# Tuning an antibody against a TubC docking domain protein

The target is a TubC N-terminal docking domain-containing protein from Chloroflexota: MFTNNESKAILKLLISQGISLKLHNEIPVIYSKKKVDPELLRIAKKYREGIARILIDEKKSVYKKYKIAQNTEKKFYKIILEEKFNMKLQ

The starting antibody Fv, with heavy (HC) and light (LC) chains each numbered sequentially: VH: QVQLVQSGAEVKKPGASVKVSCKASGYTSTDNRYHWVRQAPGQGLEWMGRIFVLVGDIKYAPRLQDRVTMTRDTSTSTVYMELSSLRSEDTAVYYCARTDLPSSKGGPPKLYWGQGTTVTVSS VL: DVVMTQSPLSLPVTLGQPASISCKSSQSLLSSGGVNYLNWFQQRPGQSPRRLIYKASNRASGVPDRFSGSGSGTDFTLKISRVEAEDVGVYYCMQSMYEYYTFGQGTRLEIK

Modelled complex:
């Protein structure tokens, strides 16, 4: 329903407000250490499918980088894949 | 410093429509919300709705949702409120107000008000 | 709809004395995160409104410390410790907890 550009704009807004976004079973999950404006939460829920598509694409991109990365860079991508995208990696 | 400048006063007949503009000047960003609030003579404030400029997401007050339309033009930093099927009780000063979301650095949310636009509906 | 009820509607005050305005909400304004989404606005004669208090108790930028807000859930209070001449005007509470924001009826503060 919503355009990819609209979902990207909402995702950037949420990140700028200190909201962490993770994927659990292809569903975006919101984590925040700060209290979040109720209107922002309602809008995030409204755009959740578009945000999920963006995060799935990010996961794929990070995984490709992880596969070719070495040493410190590989550890960096591994942390992202495990923490943000809930992957189990060896 | 942001200033909100609204369009000028209007006199309308019952059944007509009015469209009020609210233009932001100065340094602005796209992650802000505009509210429309009206005040009939001698009366209190009534929230009419708000628009999220970034994506054009809109919420109208339920009492007005059938008659109010809010739009934005990001290229001119302008938001609009249109009220149709005007009645004498729609005579009021119409305000736009803008809230910027807090920056990532924190601080209190900023709020700006327009000067108001008088709309008079009389037969 | 969330109904916001202010009292008193008219508040004559002697210069230099305290003033107190009550605002009651028909529904709780306390979020699951423990934040009350209640705002106070001041409208001086002939001017646009300005925000005094946000999130029930936080003063907006440039608001003197003689203004304070308190309360939680459904009951809120705005206090002015020492009323000054420039405080004449109408005071409104407003809830921003729900999708449809609502104002109280207003409290007219006058110097007697």
């Amino acid at each position: 329903m919503f355009t990819n550009n609209e979902s990207k704009a909402i995702l950037k807004l949420l990140i700028s407000q200190g909201i962490s976004l993770k994927l659990h079973n292809e569903i975006p999950v919101i984590y925040s250490k700060k209290k979040v404006d109720p209107e922002l939460l309602r809008i995030a829920k409204k755009y959740r499918e578009g945000i999920a598509r963006i995060l799935i694409d990010e996961k794929k991109s990070v995984y490709k980088k992880y596969k070719i990365a070495q040493n410190t860079e590989k550890k960096f991508y591994k942390i992202i894949l495990e923490e943000k995208f809930n992957m189990k990696l060896q | 410093q942001v200033q909100l400048v609204q369009s000028g006063a209007e006199v309308k007949k019952p059944g007509a429509s009015v469209k009020v503009s609210c233009k932001a000047s100065g340094y602005t960003s796209t992650d802000n919300r505009y509210h429309w609030v009206r005040q009939a003579p001698g009366q209190g404030l009534e929230w009419m709705g708000r628009i999220f400029v970034l994506v054009g997401d809109i919420k109208y007050a339920p009492r007005l949702q059938d008659r109010v339309t809010m739009t934005r033009d990001t290229s001119t930093s302008t938001v609009y409120m249109e009220l149709s099927s005007l009645r004498s009780e729609d005579t009021a000063v119409y305000y736009c107000a803008r809230t910027d979301l807090p920056s990532s650095k924190g601080g209190p949310p900023k709020l700006y008000w327009g000067q108001g636009t008088t709309v008079t509906v009389s037969s | 709809d969330v109904v916001m009820t202010q009292s008193p509607l008219s508040l004559p005050v002697t210069l230099g004395q305290p003033a107190s305005i009550s605002c009651k909400s028909s529904q709780s304004l306390l979020s699951s995160g423990g934040v009350n989404y209640l705002n106070w606005f001041q409208q001086r004669p002939g001017q646009s409104p300005r925000r005094l208090i946000y999130k029930a108790s936080n003063r907006a930028s440039g608001v003197p410390d003689r203004f304070s807000g308190s309360g939680s859930g459904t009951d809120f209070t705005l206090k002015i410790s020492r009323v000054e001449a420039e405080d004449v005007g109408v005071y409104y509470c407003m809830q921003s907890m729900y999708e449809y924001y609502t104002f109280g009826q207003g409290t007219r503060l006058e110097i007697k």

Every structure and outcome here is a computed prediction, with nothing measured in a lab.

## The loops of both chains

Q: Step 1 is HC L101H + LC V35R, on a starting template with no reliable placement on the target. Is predicted binding preserved?

A: No, it's reduced. The variant cannot be placed either, so contacts offer no explanation.

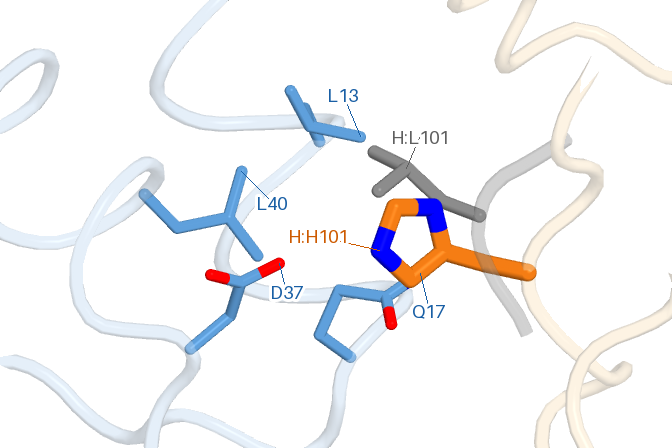
HC L101H, old side chain gray and new orange, with target Leu13, Gln17 and Leu40 in blue. These views use one predicted model apiece and draw its polar contacts as dashes; only those that persist from model to model count as bonds in the text.

Q: Step 2 is HC D31S + HC V55Y, again with no known contacts. Does it retain less predicted affinity than the template?

A: Yes, it retains less. Its placement, and thus the cause, stays uncertain.

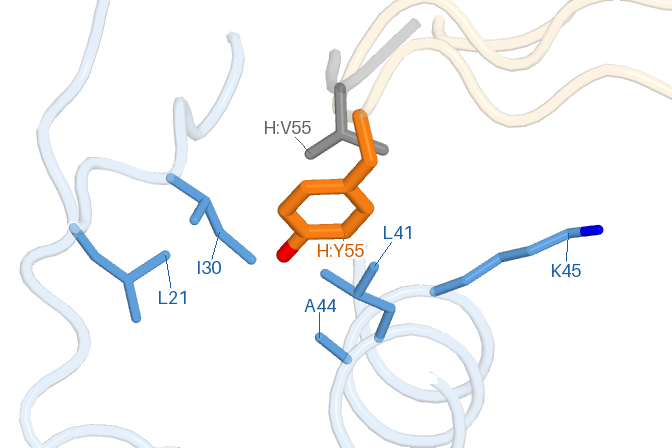
HC V55Y, overlaid in the variant's pose, with target Leu21, Ile30 and Leu41.

Q: Step 3 is HC R33F + LC E99P, on the same unplaced template. Is this neutral for modelled binding?

A: No, it's highly beneficial, and becomes the template. HC Phe33 rests against target Glu39 and Ile43, and LC Pro99 against target Arg42. Both rings plausibly suit the helix surface, though neither earns the credit alone.

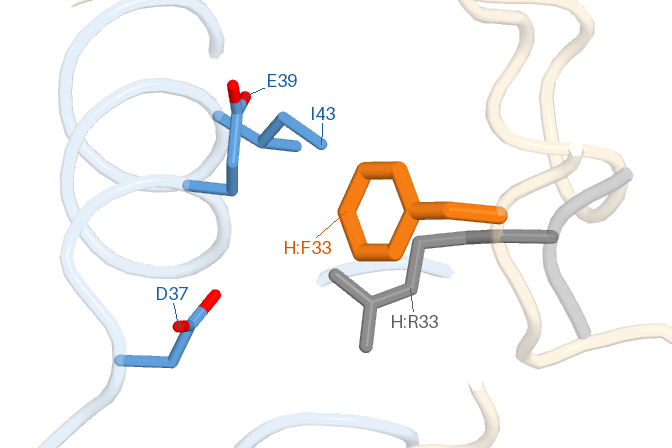
HC R33F with target Asp37, Glu39 and Ile43.

## LC CDR3 and the HC loops

Q: HC Asp31 grazes target Leu13, and LC Pro99 meets target Arg42. Weaker or stronger in prediction: HC D31V + LC P99R?

A: Weaker. HC Val31 packs against Leu13 and the LC Gly33 backbone hydrogen-bonds to target Lys35, but LC Arg99 only skims target Glu39 and Arg42. Lost packing and adjacent positive charges may outweigh the gains.

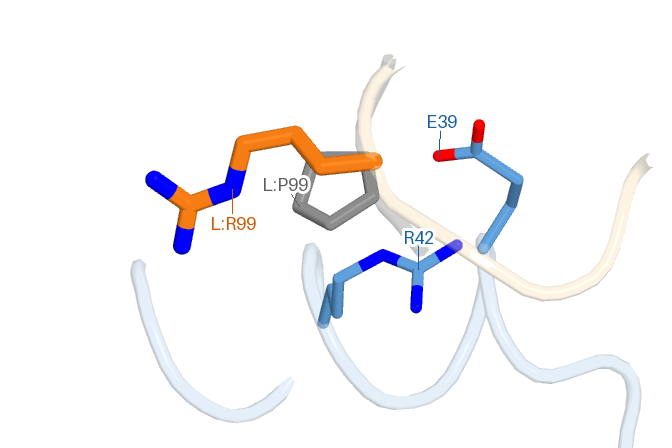
LC P99R with target Glu39 and Arg42.

Q: HC S103D + LC P99E replaces a serine with no lasting contact and the proline against target Arg42. Does predicted binding improve on the template?

A: No, it declines. HC Asp103 stays free, LC Glu99 still meets Arg42, and LC Gly33 gains a backbone bond to target Lys35. These contacts don't explain the decline.

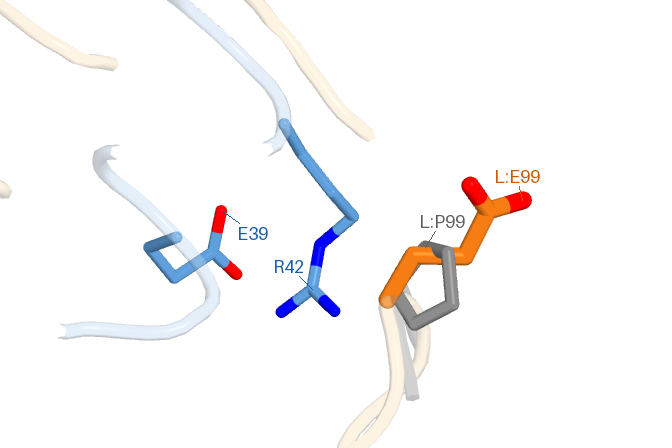
LC P99E with target Glu39 and Arg42.

Q: HC Leu54 lies against target Ala9 and Leu13, while HC Asp57 salt-bridges target Lys46. Is HC L54I + HC D57Q predicted to bind better, worse or the same?

A: Much worse, with no dependable placement. Glutamine lacks the bridge's charge and isoleucine branches differently, so either could be responsible.

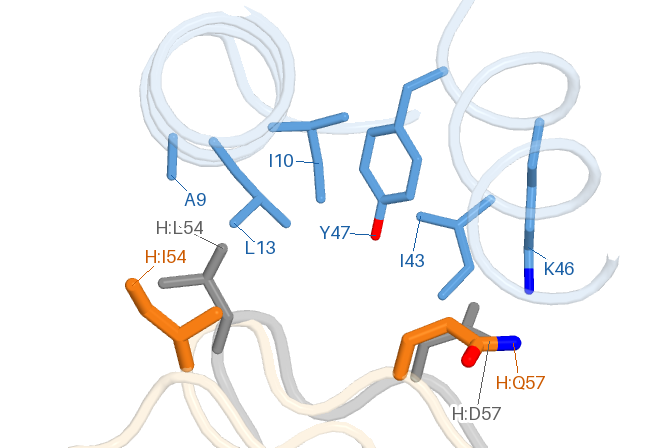
HC L54I + HC D57Q, overlaid in the template's pose, with target Ala9, Leu13 and Lys46.

## The LC loops and their HC neighbours

Q: LC Tyr37 touches target Pro38, and LC Lys55 has no steady partner. Is predicted binding preserved with LC Y37W + LC K55E?

A: Preserved and improved, so both mutations join the template. The larger LC Trp37 spans target Val36, Asp37 and Pro38, and LC Glu55 salt-bridges target Lys35. Broader packing and complementary charge probably outweigh LC Tyr101 losing its hydrogen bond to target Glu39.

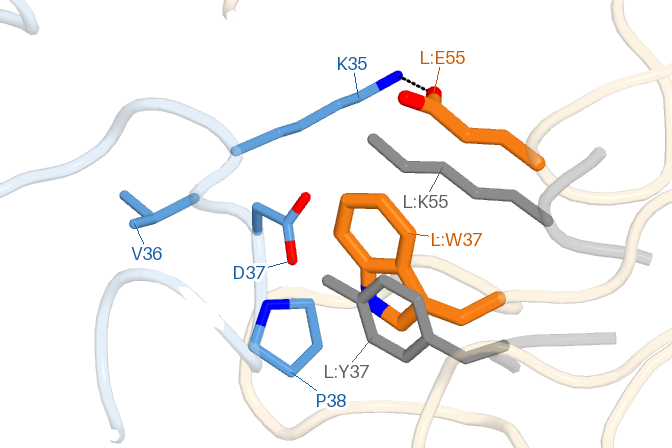
LC Y37W + LC K55E with target Lys35 through Pro38.

Q: The HC Pro102 backbone hydrogen-bonds to target Gln17, and LC Pro99 meets target Arg42. Does HC P102N + LC P99Y retain less predicted affinity?

A: Yes, far less. LC Tyr99 keeps the Arg42 contact, but HC Asn102 merely brushes Gln17. Removing two prolines may loosen the loops.

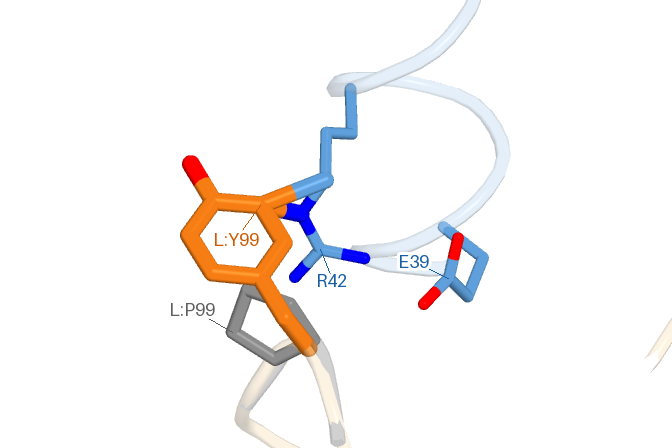
LC P99Y with target Glu39 and Arg42.

Q: HC Phe52 presses on target Leu13 and Ile43, while LC Tyr101 grazes target Asp37 and Glu39. Is HC F52L + LC Y101N neutral for modelled binding?

A: Yes, about neutral, and the template stays. HC Leu52 makes only light contacts and LC Asn101 no steady ones. A new hydrogen bond from HC Asp57 to target Tyr47 may compensate.

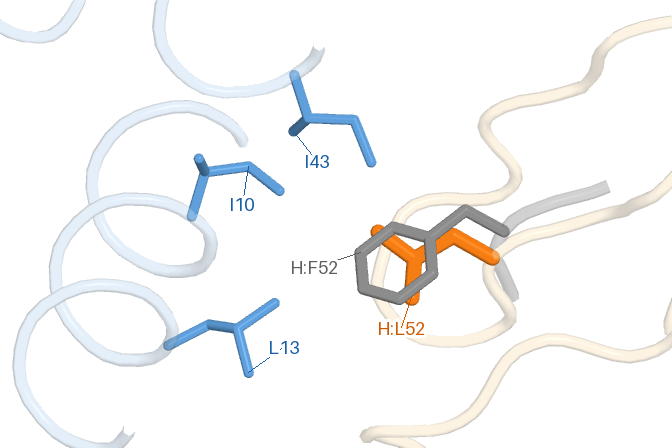
HC F52L with target Ile10, Leu13 and Ile43.

Q: LC Ser96 skims target Pro38, and LC Pro99 meets target Arg42. Weaker or stronger in prediction: LC S96T + LC P99E?

A: Neither, so the template stays. LC Thr96 brushes both target residues, and LC Glu99 lies against Arg42. Proline appears dispensable in this setting.

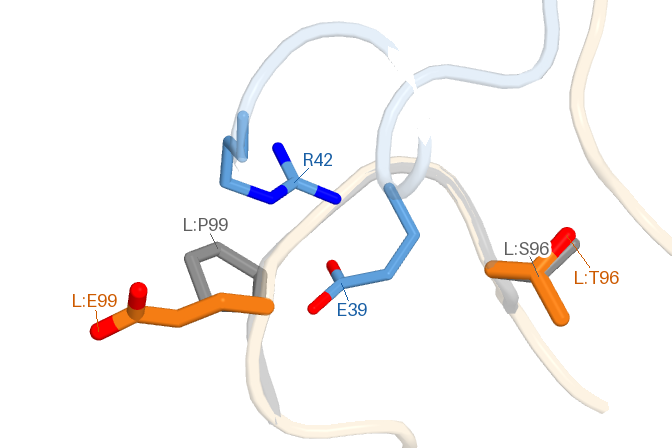
LC S96T + LC P99E with target Glu39 and Arg42.

## Around HC CDR2

Q: HC Phe52 contacts target Leu13 and Ile43, and HC Ile58 just reaches target Lys46. Does HC F52L + HC I58T improve predicted binding?

A: Yes, and it becomes the template. HC Leu52 keeps Leu13, and HC Thr58 still grazes Lys46. Nearby, HC Phe33 gains target Leu40, HC Leu54 gains target Ile10, and HC Asp57 hydrogen-bonds to target Tyr47. The loops may settle more snugly, although HC F52L brings no gain when paired with LC Y101N.

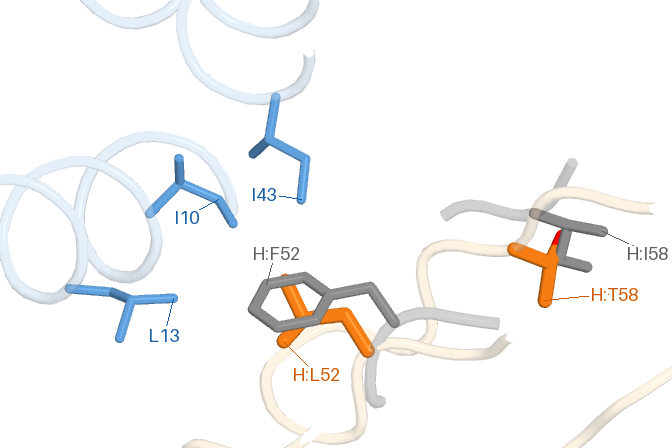
HC F52L + HC I58T with target Ile10, Leu13 and Ile43.

Q: HC Asp31 now rests on target Leu13, and HC Lys59 salt-bridges target Glu39 near Arg42. Is HC D31K + HC K59L predicted to bind better, worse or the same?

A: Much worse. The antibody sits differently, with HC Lys31 bridging Glu39 and HC Leu59 against target Asn5. Relocating the positive charge may pull it out of register.

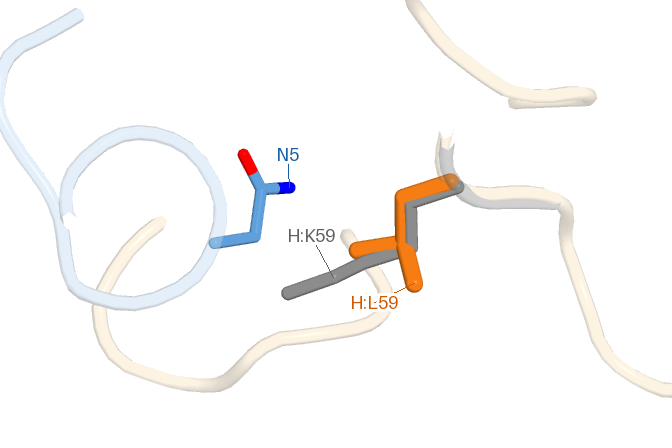
HC K59L, overlaid in the variant's pose, with target Asn5.

Q: HC Asp57 bonds to target Lys46 and Tyr47, while LC Tyr101 skims target Asp37 and Glu39. Is predicted binding preserved with HC D57Y + LC Y101N?

A: No, it's sharply reduced, and placement becomes uncertain. Since step 9 tolerates LC Y101N, losing the aspartate is the likelier cause.

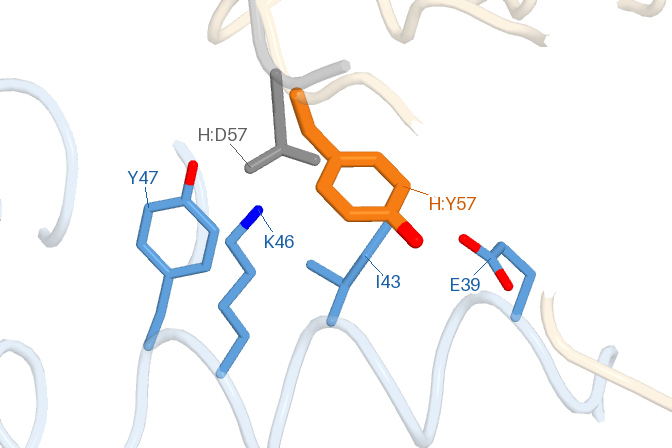
HC D57Y, overlaid in the template's pose, with target Lys46 and Tyr47.

Q: HC Arg50 salt-bridges target Glu39, and LC Gly33 brushes target Lys34. Does HC R50S + LC G33D retain less predicted affinity?

A: Yes, less. LC Asp33 meets target Lys35 and hydrogen-bonds to the target's Val36 backbone, but HC Ser50 has no steady partner. The missing bridge probably dominates.

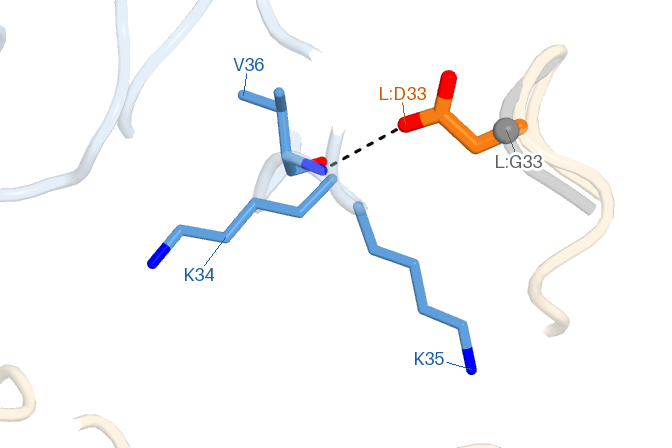
LC G33D with target Lys34, Lys35 and Val36.

Q: HC D57V + LC E55F replaces the acids paired with target Lys46 and Lys35. Is that neutral for modelled binding?

A: No, it's very detrimental. The antibody shifts, putting HC Val57 on target Glu83 and Lys84, and LC Phe55 on target Asn71. The charge pairs likely help specify the site.

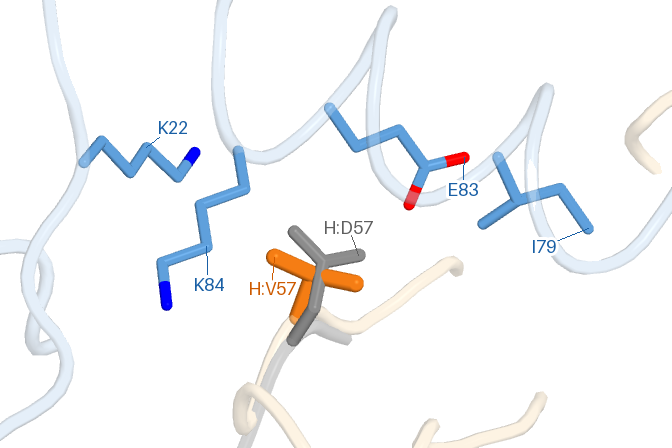
HC D57V, overlaid in the variant's pose, with target Glu83 and Lys84.

## HC CDR3 and the surrounding loops

Q: HC Asp57 bonds to target Lys46 and Tyr47, and HC Pro102 to target Gln17. Weaker or stronger in prediction: HC D57Y + HC P102T?

A: Far weaker, with no trustworthy placement. This matches the other steps that remove HC Asp57, though the threonine may contribute.

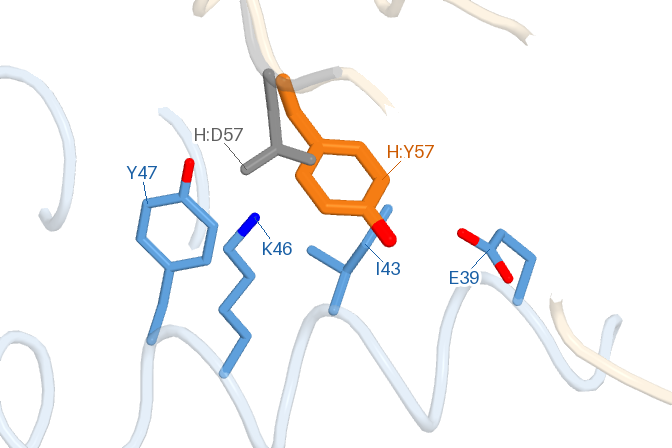
HC D57Y, overlaid in the template's pose, with target Ile43, Lys46 and Tyr47.

Q: HC Pro102 holds target Gln17, and LC Gly33 grazes target Lys34. Does HC P102S + LC G33D improve predicted binding?

A: No, it's on a par, and the template stays. HC Ser102 only skims Gln17, but the HC Leu101 backbone takes over the hydrogen bond. That, with LC Asp33 engaging target Lys35 and Val36, may compensate.

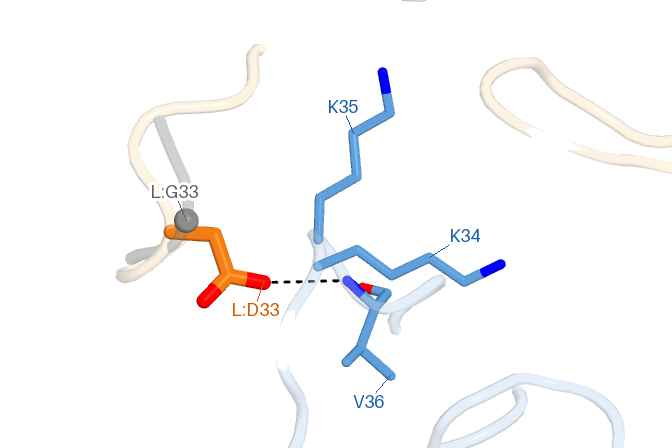
LC G33D with target Lys34, Lys35 and Val36.

## The whole interface

The best design carries HC R33F + HC F52L + HC I58T and LC Y37W + LC K55E + LC E99P. It is confidently placed and predicted to bind far better than the start.

Its sequence: VH: QVQLVQSGAEVKKPGASVKVSCKASGYTSTDNFYHWVRQAPGQGLEWMGRILVLVGDTKYAPRLQDRVTMTRDTSTSTVYMELSSLRSEDTAVYYCARTDLPSSKGGPPKLYWGQGTTVTVSS VL: DVVMTQSPLSLPVTLGQPASISCKSSQSLLSSGGVNWLNWFQQRPGQSPRRLIYEASNRASGVPDRFSGSGSGTDFTLKISRVEAEDVGVYYCMQSMYPYYTFGQGTRLEIK

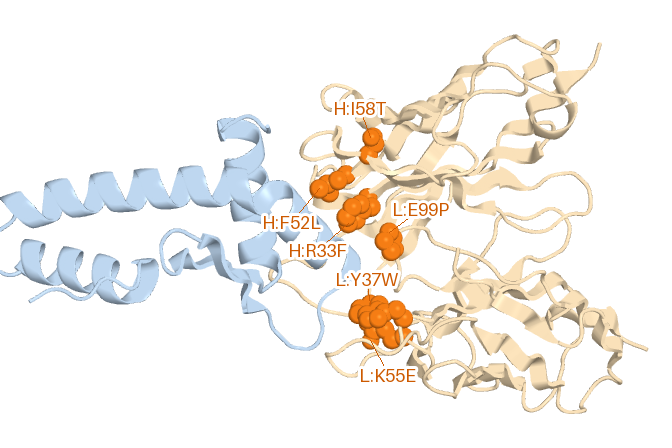
The final complex, target pale blue and binder pale orange, with side chains changed from the start as orange spheres.

The predictions favor nonpolar side chains at HC 33, 52, 54 and 101, covering the target's helical patch of Ile10, Leu13, Leu40 and Ile43. They also favor a broad aromatic at LC 37 over target Val36 to Pro38, and an HC CDR3 backbone hydrogen bond to target Gln17. Proline suits LC 99 against target Arg42, though glutamate can serve in one pairing.

Around this patch they favor complementary charges: HC Asp57 for target Lys46, HC Arg50 and HC Lys59 for target Glu39, and LC Glu55 for target Lys35. Avoid trading these for uncharged residues, especially HC Asp57. Although the mutations come in pairs, every variant lacking that aspartate is predicted to bind far worse.